# Nanobody variants against an HxlR-family regulator

The target was an HxlR-family transcriptional regulator from Eubacteriales, or possibly one domain of it. The site combined a helical surface with neighboring strands, offering both side chains to pack against and exposed backbone for hydrogen bonds.

Target sequence: MIHIEQETYDCPVEALANLLGKKWIATIICTIKNEKKRFGELEKELDGCTRKMLTQQLDLLMKQEIVLNQKEVNGNSIESHYYLSEKGLTLLPLVEEMIAWGSNNLKCDKSGRY

Starting nanobody (VHH): EVQLVESGGGVVQPGGSLRLSCAASGFTFSNYLMYWYRQAAGIERELIASINYVGRASYVDSVKGRFTISRDNSENTMYLQMNSLRAEDTGLYYCAKDLKPYGYFYDDFRLDLYWGQGTLVTVSS

Computed backbone of the complex, before any changes:
């Protein structure tokens, strides 16, 4: 059984599709890519994503170990930086292929930010 | 009940080494970012190192290359290996954890942390 939040799935494709189908999840992954992003940077790049929604989706992604938080130490200052885990980096090209396929084969008047 | 218990402090000569331990209980240790702070007499606590829940570390410049933070999630323990110790490293060393798992903390920028009791490190010639 595969668990996403409080749901269980028999099929790995169904589990992944449900995860990636949640609002902002795919966009967050593609926005982070191979970089480290602060929370405020993600807010800026994800036009229309509320702080509450971003917090919820980052929490889910971290629980799935797709996104990791690193606290950068600078004197007495701490900054949260979000980055893709190795697992998340292997997922990134799959998400990019899904976006490419959707853009070419589905009607979409507006896409979200990457 | 959450507990963070530091150990391994002591008196050491300059150039020496110490290894501090922080034994954790009462929470799912592997889900939390962890920190070492130190406090010298007459100054505020100084964050010196952080480690995320998969072992990726960050350090202040004054300890880089000399201190190594690590964790063993199976033993619920964090460590600080301190090499090439200097007199200015003298102080009370605290283990700390975030109040929330997974470490998304834009609202916690004020460093709301749970603290251990501290272990004393004295570097004297």
């Amino acid at each position: 059984m595969i668990h996403i939040e409080q749901e269980t799935y028999d099929c790995p494709v169904e589990a992944l599709a449900n995860l990636l189908g949640k609002k902002w999840i795919a966009t967050i992954i593609c926005t982070i890519k191979n970089e480290k992003k602060r929370f405020g940077e993600l807010e800026k790049e994800l036009d229309g994503c509320t702080r509450k929604m971003l917090t919820q989706q980052l929490d889910l992604l971290m629980k799935q170990e797709i996104v990791l938080n690193q606290k950068e130490v600078n004197g007495n200052s701490i900054e949260s930086h979000y980055y893709l885990s190795e697992k998340g980096l292997t997922l990134l090209p799959l998400v990019e292929e899904m976006i490419a396929w959707g853009s070419n084969n589905l009607k979409c008047d507006k896409s979200g930010r990457y | 009940e959450v507990q963070l218990v530091e150990s391994g402090g002591g008196v050491v000569q300059p150039g020496g080494s110490l290894r501090l331990s922080c034994a954790a209980s009462g929470f799912t240790f592997s889900n939390y970012l962890m920190y070492w702070y130190r406090q010298a007499a007459g100054i505020e606590r100084e964050l010196i190192a952080s480690i995320n829940y998969v072992g990726r570390a960050s350090y202040v410049d004054s300890v880089k290359g000399r201190f190594t933070i690590s964790r063993d999630n199976s033993e619920n323990t964090m460590y600080l290996q301190m090499n090439s110790l200097r007199a200015e490293d003298t102080g009370l060393y605290y283990c700390a954890k975030d109040l929330k798992p997974y470490g998304y903390f834009y609202d916690d920028f004020r460093l709301d942390l749970y603290w251990g009791q501290g272990t004393l490190v004295t570097v004297s010639s």

All structures and binding effects here came from computation, not experiment. Each variant was built on and compared with the parent, the best design up to that point. Swaps always refer to the nanobody, and numbering runs sequentially along each chain rather than following an antibody scheme.

## p.Ser50Phe + p.Tyr106Lys

Ser50, in the binding loop CDR2, hydrogen-bonded to the backbone of target Lys71, while Tyr106 in CDR3 lay against target Phe39 and Arg51. The predicted effect of swapping both was strongly negative, and no reliable binding pose emerged. Phenylalanine cannot make serine's side-chain bond, and lysine may have been repelled by the target arginine.

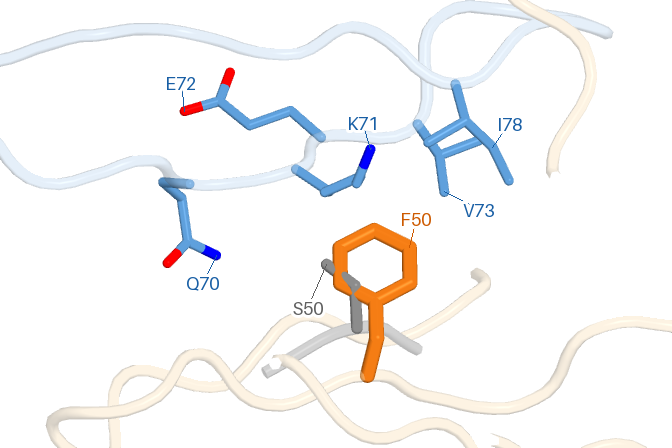
The p.Ser50Phe swap, old side chain gray and new orange, with target Gln70, Lys71 and Glu72 in blue. In every panel, a dashed line is a polar contact in that particular model; only those that persist from model to model count as bonds in the text.

## p.Leu33Trp + p.Arg56Val + p.Tyr102Gln

Binder Leu33 touched target Asn69 and Lys71, and binder Tyr102 touched target Met62 and Lys63. Binder Arg56 bonded to target Gln70 and leaned on target Tyr83, close to the like-charged target Lys36. Predicted affinity decreased sharply, leaving no dependable pose. Any relief of charge repulsion was apparently outweighed by crowding or lost packing.

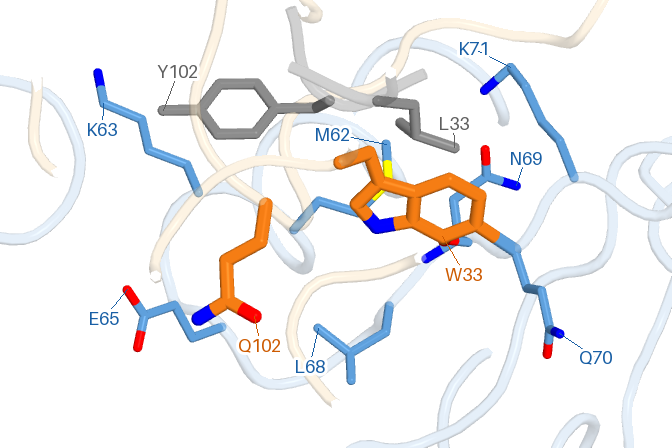
The p.Leu33Trp + p.Tyr102Gln swaps with target Met62, Lys63, Asn69 and Lys71.

## p.Asn52Tyr

Binder Asn52 hydrogen-bonded to target Tyr83 and the backbone of target Asn69. Tyrosine here was predicted to weaken binding greatly. The nanobody could not be placed with confidence, suggesting that a short amide fitted where a large ring could not.

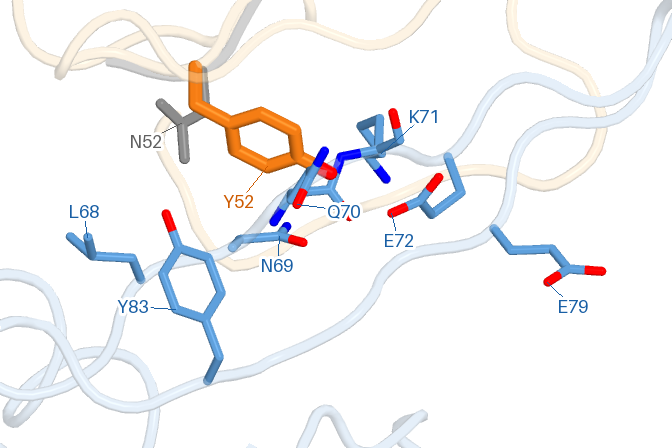
The p.Asn52Tyr swap overlaid on the parent's pose, with target Asn69 and Tyr83.

## p.Phe105Val + p.Tyr106Pro

Binder Phe105 bonded through its backbone to target Tyr82, and its neighbor Tyr106 rested on target Phe39 and Arg51. The predicted effect was positive, and this variant became the parent.

Proline kept both of tyrosine's partners, while valine nestled among target Phe39, Thr55, Leu58, Met62 and Tyr82. Smaller side chains may have let the loop settle into this largely hydrophobic patch, outweighing hydrogen bonds lost at binder Ser58 and Gly103.

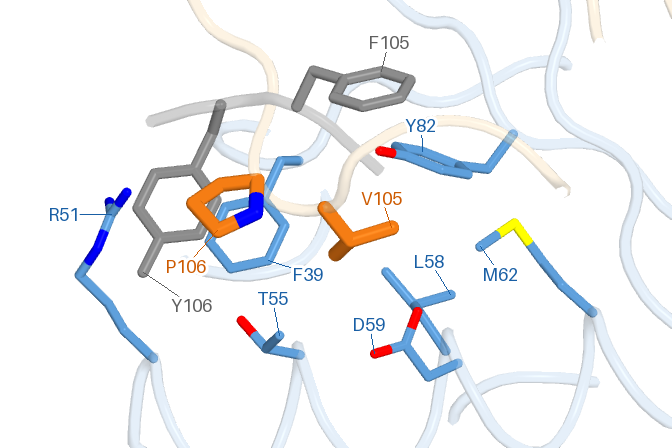
The p.Phe105Val + p.Tyr106Pro swaps with target Phe39, Arg51, Leu58 and Tyr82.

## p.Ser58Tyr + p.Gly103Ser + p.Val105Ile

Binder Ser58 touched target Glu72 and bonded to the backbone of target Val73. In CDR3, Gly103 grazed target Met62 and Asn69, and Val105 occupied the hydrophobic patch. Predicted affinity decreased steeply, with no trustworthy pose. Every swap added bulk, so crowding was plausible at any of them.

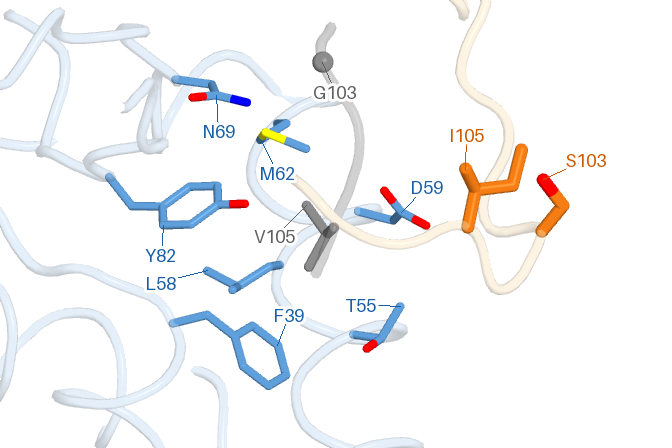
The p.Gly103Ser + p.Val105Ile swaps on the parent's pose, with target Leu58, Met62 and Asn69.

## p.Leu33Lys + p.Tyr53Ile + p.Val105Ser

Binder Leu33 contacted target Asn69 and Lys71, binder Tyr53 covered target Leu68 and bonded to target Asn69's backbone, and binder Val105 filled the patch. Together the swaps were predicted to weaken binding severely. No clear pose remained, perhaps because two nonpolar contacts turned polar while an aromatic ring disappeared.

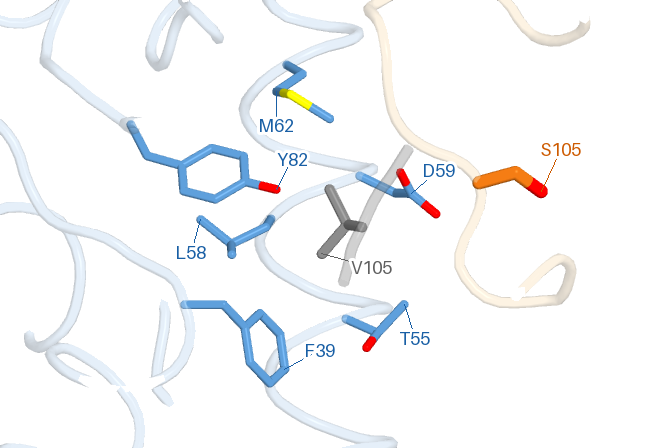
The p.Val105Ser swap on the parent's pose, with target Phe39, Leu58 and Met62.

## p.Tyr53Asp

This swap changed only binder Tyr53, the partner of target Leu68 and Asn69. Its predicted effect was strongly negative, and the pose became uncertain. Aspartate was probably too short to replace those contacts, and its charge may have been unwelcome near target Glu65.

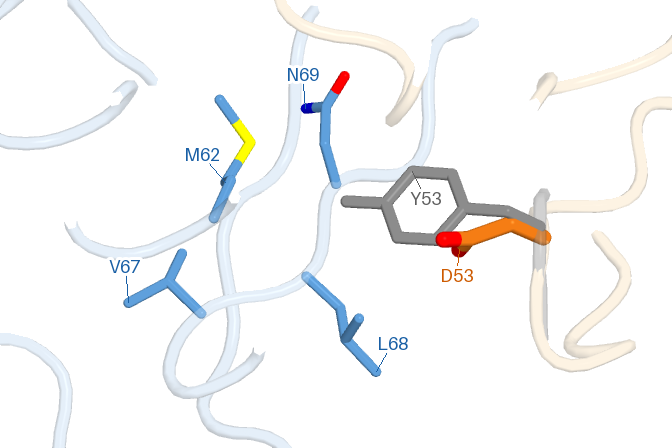
The p.Tyr53Asp swap with target Met62, Leu68 and Asn69.

## p.Ser50Tyr + p.Tyr53Phe

Binder Ser50 and Tyr53 bonded to the target backbone at Lys71 and Asn69, respectively. Predicted affinity decreased greatly, and no convincing pose was found. Removing tyrosine's hydroxyl may have mattered, though the result also echoed the earlier variant with a ring at binder position 50.

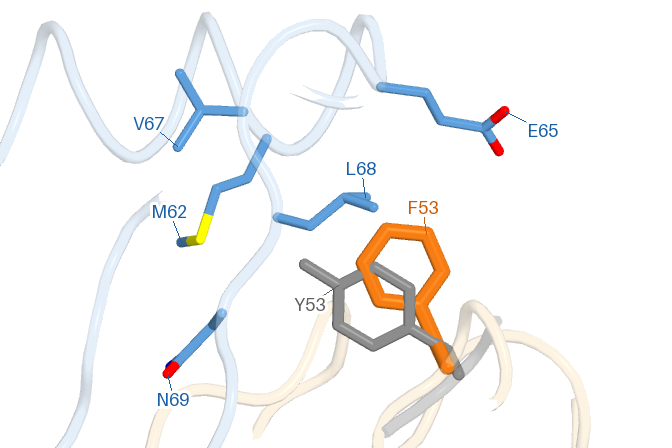
The p.Tyr53Phe swap on the parent's pose, with target Glu65, Leu68 and Asn69.

## p.Gly103Ser + p.Val105Ala + p.Arg110Asp

Binder Gly103 brushed target Met62 and Asn69, binder Val105 sat in the patch, and binder Arg110 had no consistent partner. The combination was predicted to weaken binding substantially. Without a reliable pose the cause stayed open, but alanine offers less packing surface, and serine restricts backbone shapes that glycine allows.

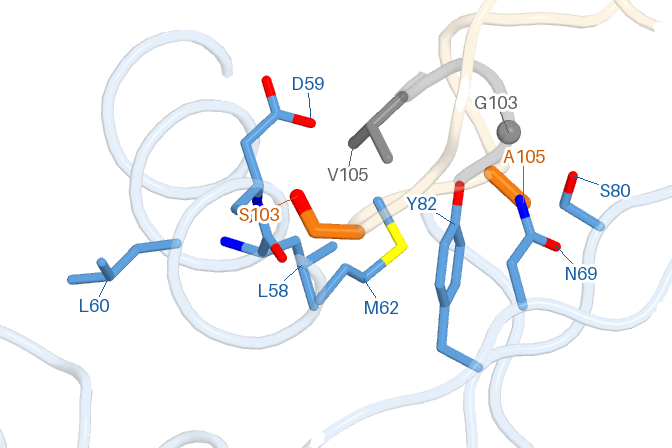
The p.Gly103Ser + p.Val105Ala swaps on the parent's pose, with target Met62, Asn69 and Tyr82.

## p.Tyr35Gln + p.Asp98Gln + p.Pro106Tyr

Target Lys71 lay against binder Tyr35 and just met binder Asp98, while binder Pro106 contacted target Phe39 and Arg51. The predicted effect was heavily negative, with no settled pose. Tyrosine had fitted position 106 in the starting nanobody, which cast some suspicion on the swaps around the target lysine.

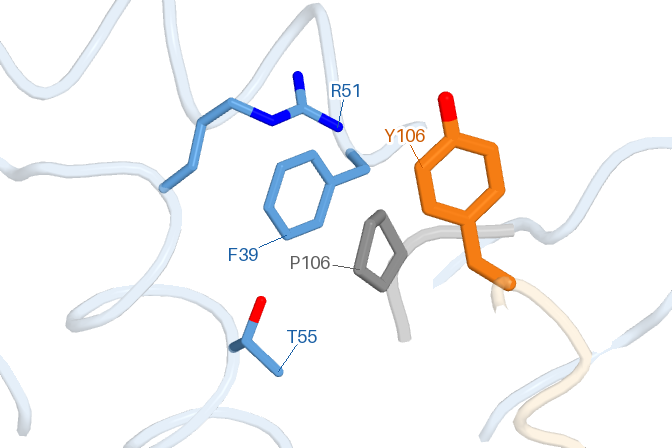
The p.Pro106Tyr swap on the parent's pose, with target Phe39, Arg51 and Thr55.

## p.Tyr104Ile + p.Pro106Ile + p.Arg110Glu

In the parent, Tyr104 made a backbone bond to target Tyr82, Pro106 touched target Phe39 and Arg51, and Arg110 lacked a steady partner. Predicted affinity increased, and all three swaps were carried forward.

Binder Ile104 lay against target Leu58, Asp59 and Met62, partly taking over from binder Val105. Binder Ile106 kept proline's partners, and binder Glu110 only skimmed target Lys71. Binder Gly103 gained backbone bonds to target Asn69 and Lys71, so the benefit may have come from reseating the whole loop.

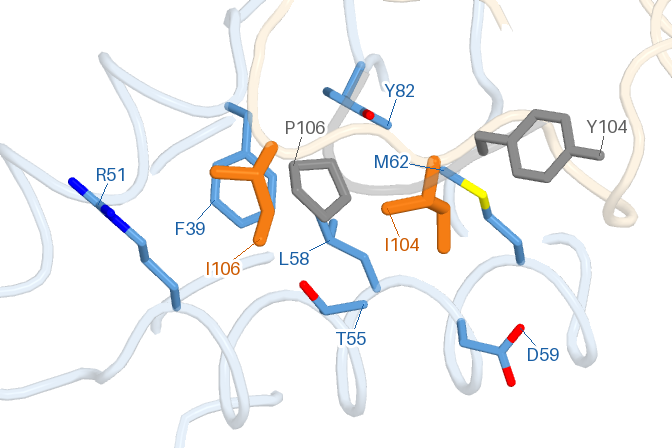
The p.Tyr104Ile + p.Pro106Ile swaps with target Phe39, Arg51, Leu58 and Met62.

## p.Ile104Ala

This swap trimmed the side chain that met target Leu58, Asp59 and Met62. It was predicted to weaken binding. Alanine made only glancing contact with target Asn69 and Tyr82, and some packing along the strands was lost. The helical patch appeared to need isoleucine's longer nonpolar reach.

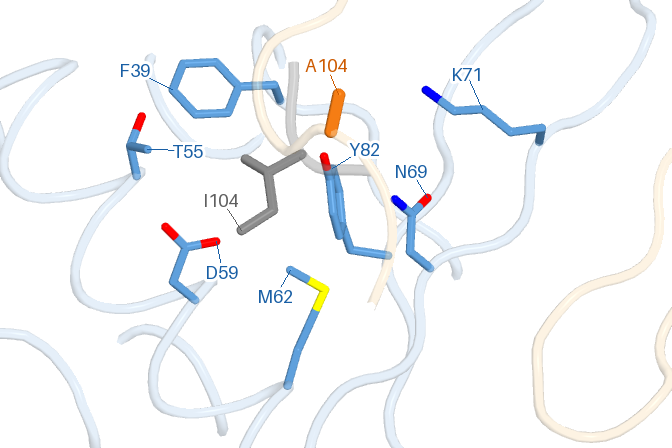
The p.Ile104Ala swap with target Asp59, Met62, Asn69 and Tyr82.

## p.Leu33Thr + p.Asn52Tyr + p.Tyr102Lys

Binder Leu33 touched target Lys71, and binder Asn52 bridged target Asn69 and Tyr83. Binder Tyr102 covered target Met62 and Lys63, its backbone bonding to target Asn69. Predicted affinity decreased sharply, and the pose was unresolved. The earlier result for p.Asn52Tyr alone could account for this, so the other swaps could not be judged.

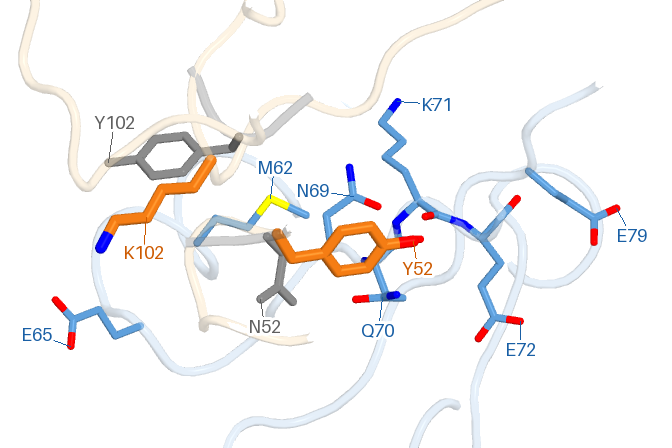
The p.Asn52Tyr + p.Tyr102Lys swaps on the parent's pose, with target Met62, Asn69 and Lys71.

## p.Val105Phe + p.Phe109Arg

Binder Val105 now bonded through its backbone to target Tyr82, and binder Phe109 touched target Glu79. The predicted effect was strongly negative. The restored phenylalanine merely grazed target Ser80 and Tyr82, and arginine found no lasting partner. Binder Ile106 and Asp108 also lost contacts around target Phe39, suggesting that the loop had been displaced.

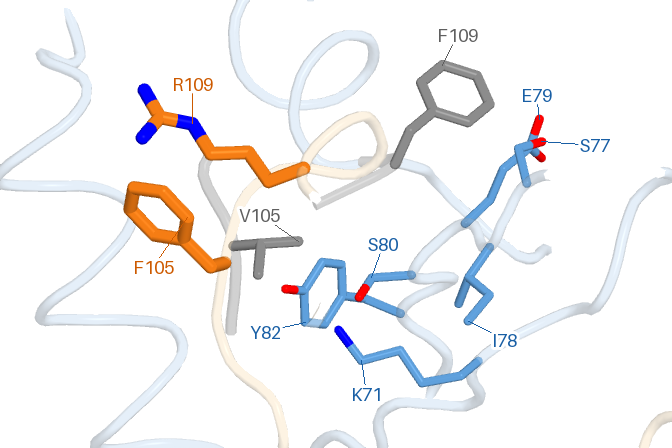
The p.Val105Phe + p.Phe109Arg swaps with target Glu79, Ser80 and Tyr82.

## p.Tyr53Arg

Binder Tyr53 rested on target Leu68 and Asn69, bonding to the latter's backbone. Arginine was predicted to strengthen binding, and this variant became the parent.

Binder Arg53 formed a salt bridge with target Glu65 and a hydrogen bond to the backbone of target Met62. Binder Ile104 also gained target Thr55 and Tyr82 while leaving target Asp59. Length and positive charge probably suited this spot, consistent with the opposite outcome for short, negative aspartate.

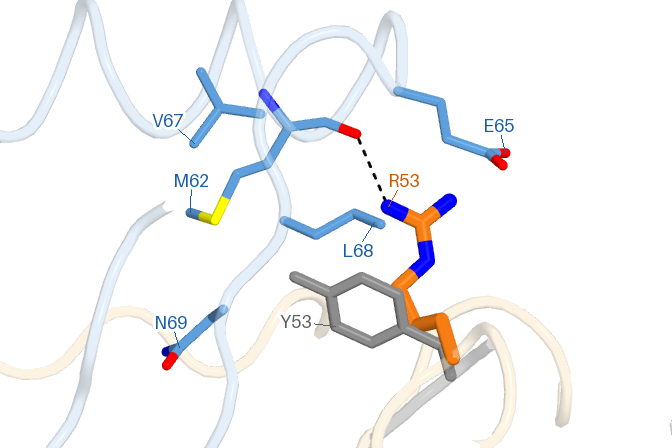
The p.Tyr53Arg swap with target Met62, Glu65 and Leu68.

## p.Asn52Thr + p.Leu111Lys

Binder Asn52 still bonded to target Asn69 and Tyr83, and binder Leu111 lay against target Ile78. A large decrease in predicted affinity followed, with no credible pose. Threonine may have missed asparagine's partners, or lysine's charge may have spoiled a hydrophobic contact.

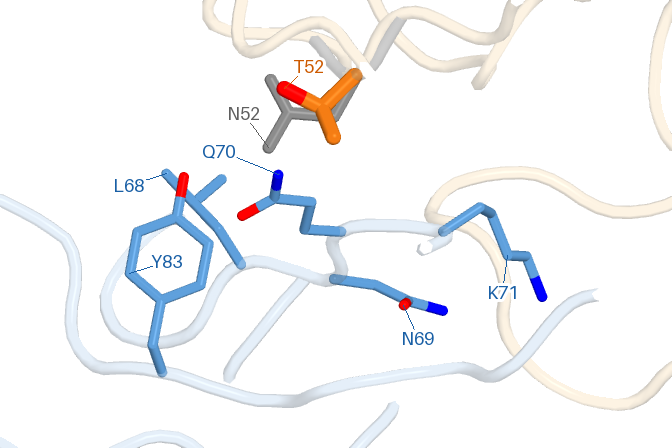
The p.Asn52Thr swap on the parent's pose, with target Asn69 and Tyr83.

## p.Val105Ser + p.Asp108Arg

Binder Val105 held its backbone bond to target Tyr82, while binder Asp108 had no stable contact in this parent. Predicted affinity was essentially unchanged, and the parent was retained. Serine preserved the bond, and arginine stayed unengaged. With binder Ile104 covering the patch, its neighbor probably no longer needed a hydrophobic side chain.

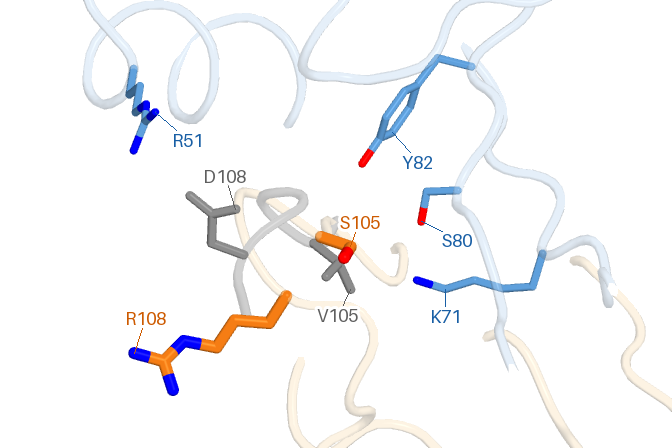
The p.Val105Ser + p.Asp108Arg swaps with target Arg51, Lys71, Ser80 and Tyr82.

## What the predictions favored

The best design was the p.Tyr53Arg variant, which differed from the start by p.Tyr53Arg + p.Tyr104Ile + p.Phe105Val + p.Tyr106Ile + p.Arg110Glu. Its predicted affinity was far higher than the starting nanobody's, and its interface was modelled with moderate confidence.

Final sequence: EVQLVESGGGVVQPGGSLRLSCAASGFTFSNYLMYWYRQAAGIERELIASINRVGRASYVDSVKGRFTISRDNSENTMYLQMNSLRAEDTGLYYCAKDLKPYGIVIDDFELDLYWGQGTLVTVSS

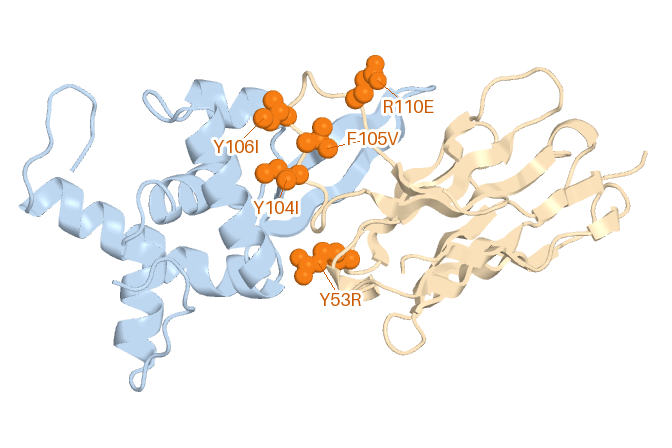
The final complex, target pale blue and binder pale orange, with side chains that differ from the start as orange spheres.

Along the target's strands, the predictions favored small polar residues bonding to exposed backbone: binder Ser50, Ser58 and, on the clearest evidence, Asn52. Binder Leu33, Tyr35, Leu47 and Leu111 supplied packing around target Lys71, Val73 and Ile78. Near target Glu65, binder position 53 did best with a long, positive side chain.

Toward the helical surface, the favored CDR3 combined aromatic Tyr102, flexible Gly103, a substantial aliphatic residue at 104, a small one at 105 and a nonpolar one at 106 against target Phe39. Of these, only position 104 was tested alone.

The predictions argued most directly against a ring at binder position 52, a short acid at 53 and trimming 104. Combined swaps also cautioned against bulk at 50, 58 or 105 and against replacing Gly103.